Researcher: The target is a DUF2195 family protein from Pseudomonas: MLRTRLLVCLCLLSPLACSAEDIRLDNELADCAAVRLAPLAVQGNLATVEGDVELSKPIGDCACFSALARYTSSVEVEGVEQVLQQGLVNLKTGGKKTLVLASDPALIQGETTILTLSCAPPL

The starting design is a 63-residue minibinder: GLETYDGKYLLEVPNGPKPFSKKEVKKVKKSHREFAKENKDKIKDVEFEVDGNKIYVEFILRQ

Where do they meet?

Modeller: The structures and binding outcomes here are all computed, not measured. The binder's first strand pairs with the target strand around Gln86, while binder Tyr9 and Leu11 rest on target Val100. The binder's N-terminal loop reaches target Leu88, Asn90, Lys96 and Thr98. Its first helix covers target Gln43 to Leu46, and binder Lys27 forms a salt bridge with target Asp104.

Researcher: Taking that design as the baseline, what does Tyr9Asn + Val28Asn do, in the binder's strand and helix?

Modeller: It is predicted to weaken binding. Tyr9 hydrogen-bonds to the backbone of target Thr98 and Val100, whereas the shorter Asn9 only grazes target Leu88. Asn28 gains a hydrogen bond to target Ser103. Losing the ring may outweigh that gain, but neither substitution is tested alone.

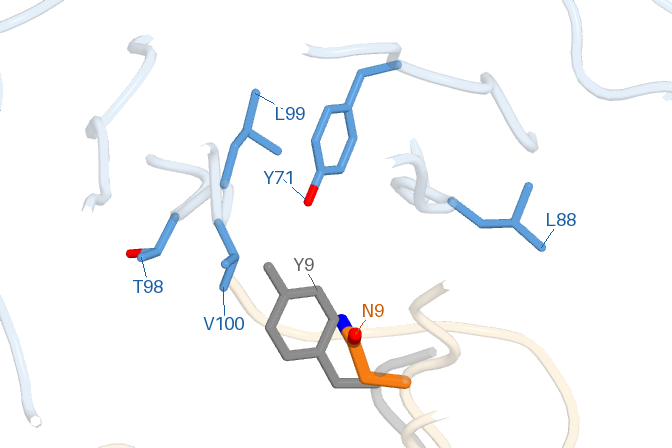
Tyr9Asn near target Leu88, Thr98 and Val100, with the old side chain gray, the new one orange and target residues blue. In every panel, a dashed line is a polar contact in that particular model; the text follows the consensus of the predictions, so the two can differ.

Researcher: What about Pro14Asn, further along the strand?

Modeller: It comes out ahead in the prediction and becomes the baseline. Asn14 keeps the contact with target Val83 and adds a backbone hydrogen bond with target Leu84. Proline lacks an amide hydrogen, so replacing it plausibly lets the strands pair further. Binder Leu10 also pairs with target Leu88, and binder His32 bonds to target Gln85.

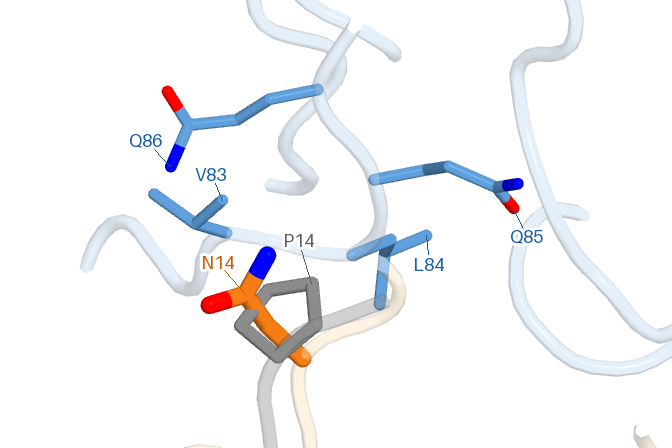
Pro14Asn beside target Val83, Leu84, Gln85 and Gln86.

Researcher: And Glu3His + Tyr9Trp, in the loop and strand?

Modeller: This pair is expected to enhance affinity, and both substitutions are kept. Where Glu3 only brushes target Asn90, His3 lies against target Val89, Lys97 and Leu99. Trp9 covers target Thr98 and Val100, and trades tyrosine's hydrogen bond to the Thr98 backbone for one to that of target Leu88. The broad indole may suit this surface, though either change could be responsible.

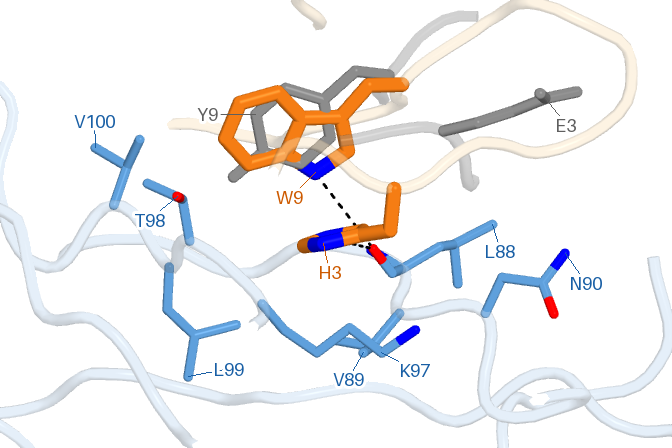
Glu3His + Tyr9Trp among target Leu88, Val89, Lys97, Thr98 and Val100.

Researcher: How does Leu2Phe + Glu12Gln fare, again in the loop and strand?

Modeller: It is predicted to boost binding, so the baseline takes both. Phe2 settles against target Thr98, which leucine hardly reaches. Gln12 keeps the backbone pairing with target Gln86 but loses glutamate's side-chain hydrogen bond. Binder His3 gives up some packing and pairs with target Asn90, while binder Thr4 gains contacts with target Leu68 and Leu88. A better-seated loop is one possible explanation.

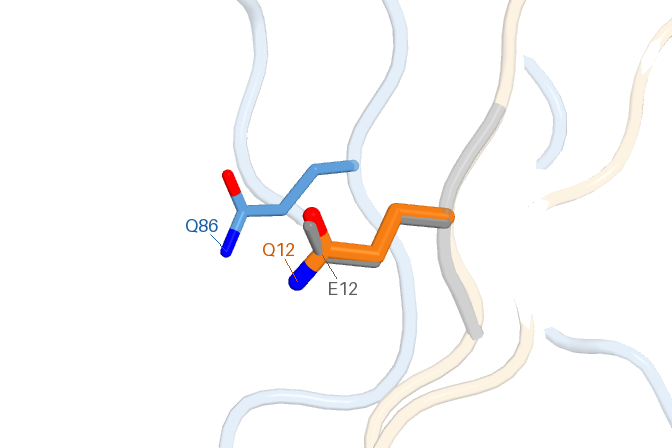
Glu12Gln next to target Gln86.

Researcher: What happens with Asn15Phe + Phe35Ile, just past the strand and in the helix?

Modeller: The predicted effect is strongly negative. Unlike Asn15, Phe15 engages target Val83 to Gln86, but Ile35 loses most of the ring's contact with target Gln43 and Leu46. The binder shifts, forming new strand pairings and losing its N-terminal contacts with target Lys96 and Thr98. The local gain seems to come at the expense of the wider fit.

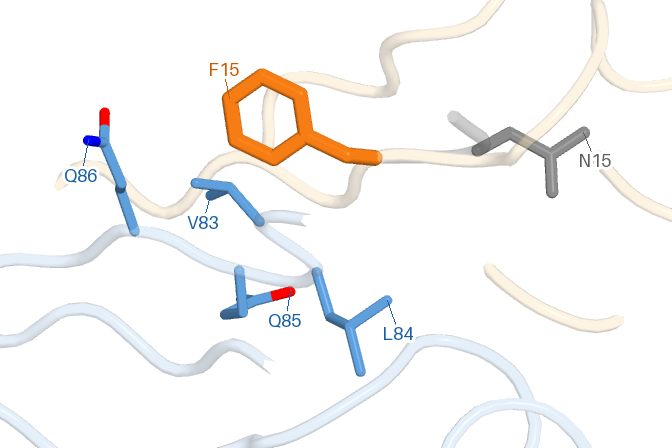
Asn15Phe by target Val83 to Gln86, with the old binder laid onto the new pose.

Researcher: And Thr4Ile + His32Leu, in the loop and helix?

Modeller: That trial comes out far behind in the prediction, with no reliable placement of the binder. In the baseline, Thr4 hydrogen-bonds to the backbone of target Leu88, and His32 to target Gln85. Hydrocarbon side chains can make neither bond, which may explain the loss.

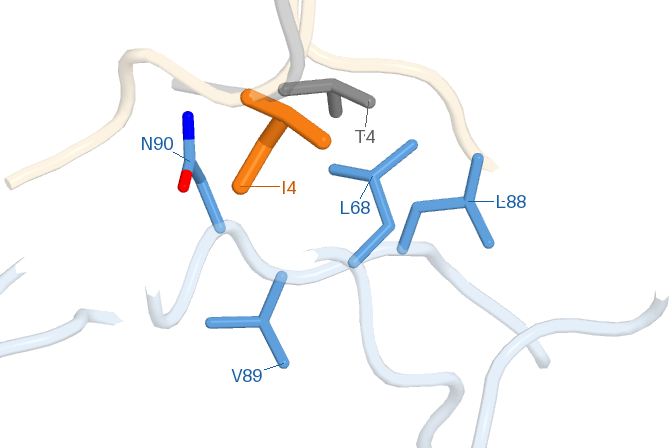
Thr4Ile with target Leu68, Leu88, Val89 and Asn90.

Researcher: What does Leu11Glu + Glu38Gln do, in the strand and helix?

Modeller: It is predicted to diminish binding. Glu11 still touches target Val100 and adds hydrogen bonds to target Tyr71 and Gln85, while Gln38 preserves the bond to the backbone of target Gly44. However, binder His3 and Thr4 lose contacts. The new bonds may not repay the cost of partly burying a charge.

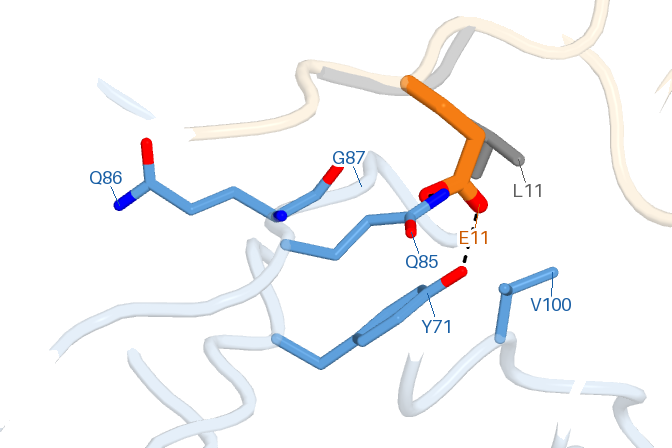
Leu11Glu among target Tyr71, Gln85 and Val100.

Researcher: How about Phe35Val + Glu38Ala, both in the helix?

Modeller: They are expected to reduce affinity sharply, and no dependable complex emerges. Valine probably cannot span target Gln43 and Leu46 as phenylalanine does, and alanine has no side-chain group to bond with target Gly44.

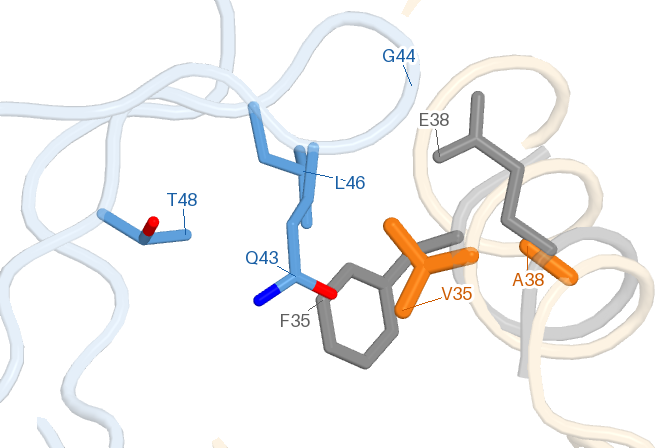
Phe35Val + Glu38Ala facing target Gln43, Gly44, Leu46 and Thr48.

Researcher: And Lys27Gly + Glu34Pro, in the same helix?

Modeller: This is predicted to weaken binding greatly. Gly27 loses the salt bridge to target Asp104, although Pro34 still meets target Gly44. Glycine and proline both tend to destabilize helices, so the damage may extend beyond the missing charge pair.

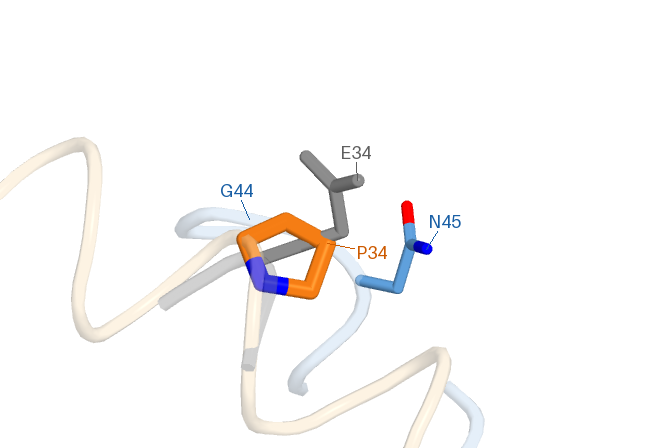
Glu34Pro beside target Gly44 and Asn45.

Researcher: What does Phe35Trp do alone?

Modeller: It falls far behind the baseline in the prediction. Trp35 retains contact with target Gln43 and Leu46, hydrogen-bonds to that glutamine and reaches target Thr98. Yet binder His3 loses its pairing with target Asn90, and binder Thr4 loses contacts with target Leu68 and Leu88. The larger ring may nudge the loop out of place.

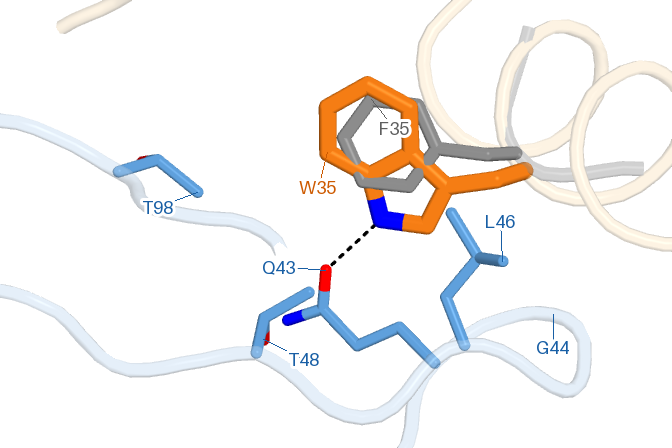
Phe35Trp with target Gln43, Leu46 and Thr98.

Researcher: What about His32Gln + Asn39Tyr, also in the helix?

Modeller: The predicted effect is large and negative, leaving the binder's position uncertain. His32 both leans on target Leu46 and bonds to target Gln85, a double role that flexible glutamine may fill poorly. Asn39 only skims target Gln43, but a bulky tyrosine there could also interfere.

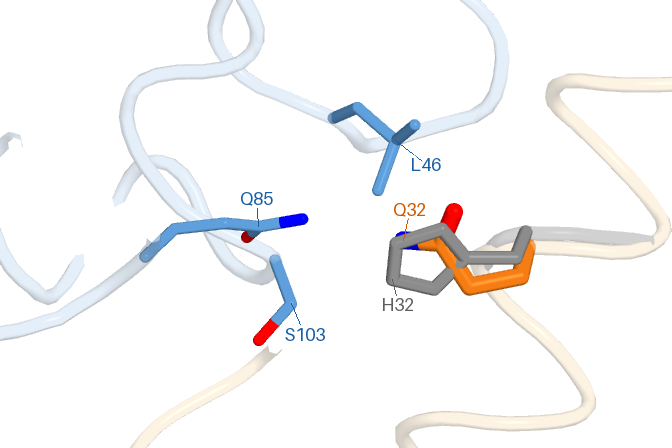
His32Gln near target Leu46, Gln85 and Ser103, with the variant laid onto the earlier design's pose.

Researcher: And His3Asn + Trp9His, in the loop and strand?

Modeller: Together they are predicted to diminish binding severely. The smaller His9 makes only glancing contact with target Leu88 and Thr98, no longer covering target Val100. Asn3 rests on target Val89 and Lys97 instead of pairing with target Asn90, and binder Thr4 loses its hold on target Leu88. As with Tyr9Asn, this suggests that position 9 needs a large ring.

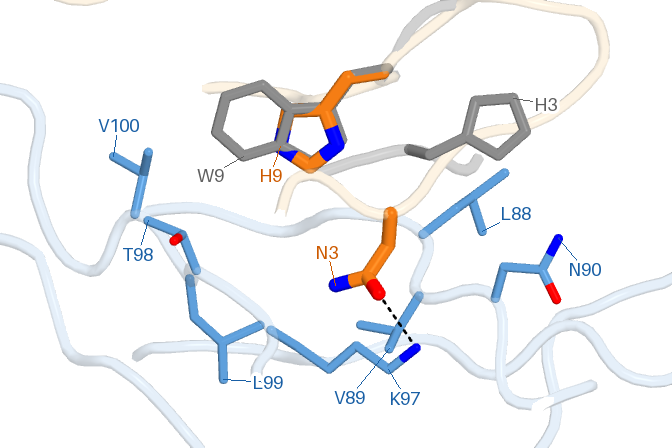
His3Asn + Trp9His among target Leu88 to Asn90 and Lys97 to Val100.

Researcher: How does Phe2Ala + Val28Ile fare, in the loop and helix?

Modeller: It comes out behind in the prediction. Ala2 touches target Val89 rather than Thr98, and binder Gly1 loses its backbone bonds with target Lys96 and Thr98. Ile28 sits more closely against target Ser103, apparently too little to compensate.

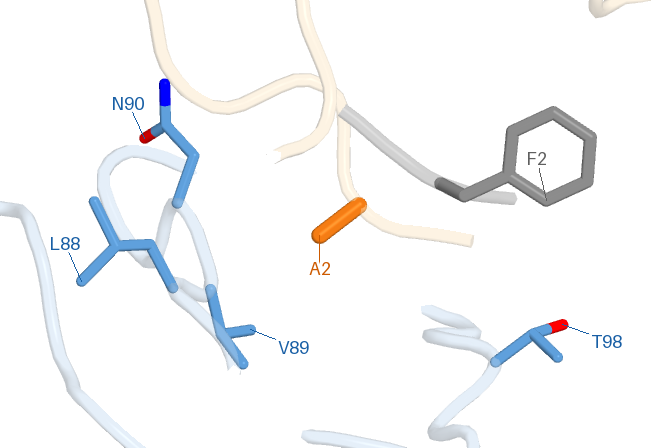
Phe2Ala with target Leu88, Val89, Asn90 and Thr98.

Researcher: What of Leu11Tyr + Phe35Trp, in the strand and helix?

Modeller: The pair is expected to reduce affinity greatly, and yields no trustworthy arrangement. It enlarges the side chains facing target Val100 and Leu46, possibly crowding the interface. Phe35Trp is already very unfavorable alone, so tyrosine's share is unclear.

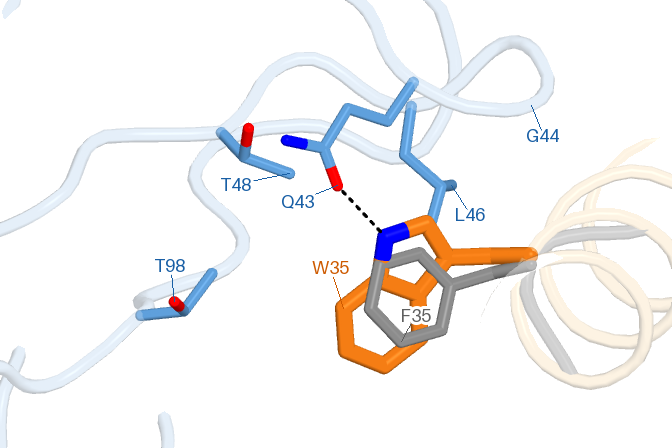
Phe35Trp near target Gln43, Leu46, Thr48 and Thr98.

Researcher: And Leu10Ile + Leu11Ile, within the strand?

Modeller: This is predicted to weaken binding substantially. Ile11 still contacts target Val100, but Ile10 loses the backbone pairing and most of the packing with target Leu88. Binder His3 and Thr4 lose contacts too. Isoleucine generally suits strands, but its branch near the backbone may fit poorly here.

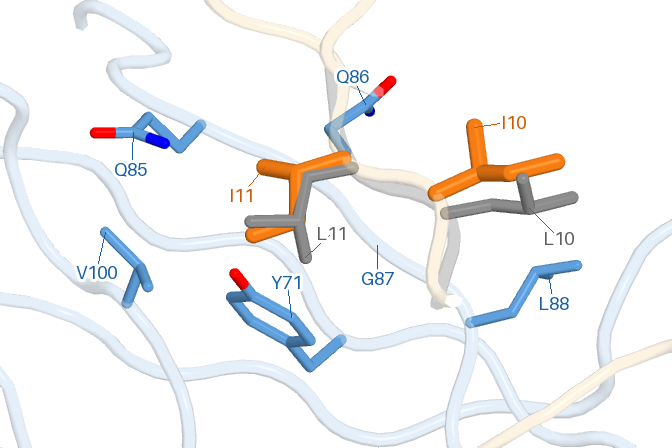
Leu10Ile + Leu11Ile beside target Tyr71, Gln85 to Leu88 and Val100.

Researcher: What does Val13Ala do in that strand?

Modeller: Predicted binding is essentially unchanged, and the baseline keeps valine. Ala13 has only a light touch on target Gln85, where valine sits snugly. Meanwhile binder Gln12 gains a hydrogen bond to target Gln86 and binder Val28 meets target Ser103, perhaps offsetting the loss.

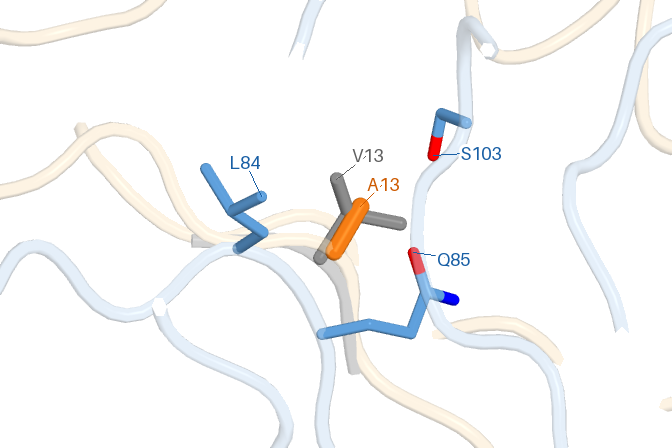
Val13Ala with target Leu84, Gln85 and Ser103.

Researcher: How about Phe2Trp, in the loop?

Modeller: The predicted effect is negative. Trp2 stays against target Thr98 and adds a hydrogen bond to it, but binder Gly1 and His3 lose backbone bonds with target Thr98 and Asn90, respectively. The extra bulk may disturb the loop's pairing.

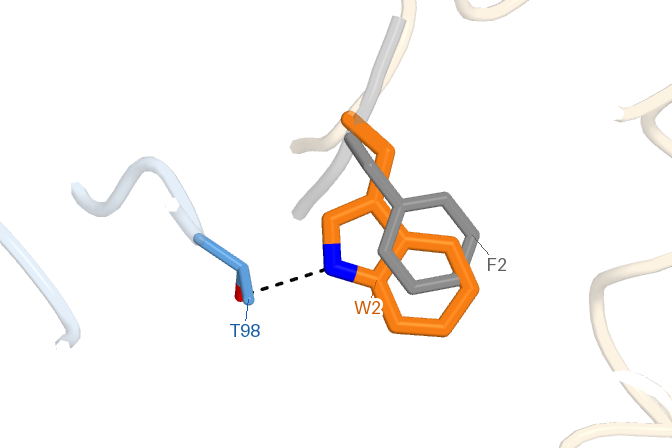
Phe2Trp next to target Thr98.

Researcher: And Val13Met + Phe35Asn, in the strand and helix?

Modeller: That trial ends up far behind in the prediction, without a credible binding geometry. Small, polar asparagine probably cannot replace the ring against target Gln43 and Leu46, though the longer methionine near target Gln85 may contribute.

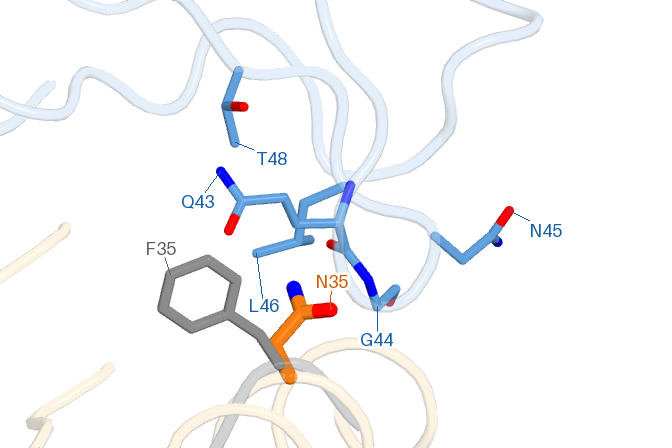
Phe35Asn by target Gln43 to Leu46 and Thr48, with the variant laid onto the earlier design's pose.

Researcher: Which design is best overall?

Modeller: The one carrying Leu2Phe + Glu3His + Tyr9Trp + Glu12Gln + Pro14Asn. Together these are predicted to strengthen binding greatly over the start, with a confidently modelled interface. Its sequence is: GFHTYDGKWLLQVNNGPKPFSKKEVKKVKKSHREFAKENKDKIKDVEFEVDGNKIYVEFILRQ

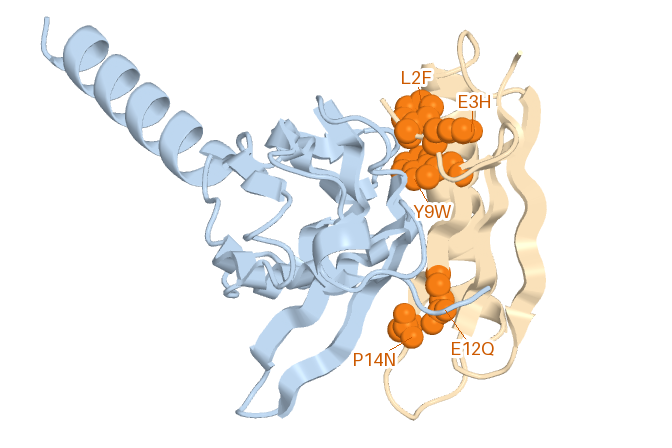
The whole final complex, with the target pale blue, the binder pale orange and side chains that differ from the start as orange spheres.

Researcher: So what does this target want from a binder?

Modeller: The predictions favor backbone pairing along target Leu84, Gln86, Leu88 and Asn90, supplied by binder Asn14, Gln12, Leu10 and His3. That argues against proline at binder position 14 and for keeping leucine at 10 and 11, while 13 tolerates alanine. Over target Thr98 and Val100 they favor aromatic rings, with binder Phe2 and Trp9, and nearby a threonine at 4 that can both pack and hydrogen-bond.

On the binder's helix, they favor Phe35 against target Gln43 and Leu46, His32 between target Leu46 and Gln85, and Lys27 opposite target Asp104. Many of these preferences rest on paired substitutions and remain tentative. The things to avoid appear to be small polar residues at 9, charge at 11, helix breakers, and tryptophan at 2 or 35, where added local contacts come with lost hydrogen bonds in the binder's N-terminal loop.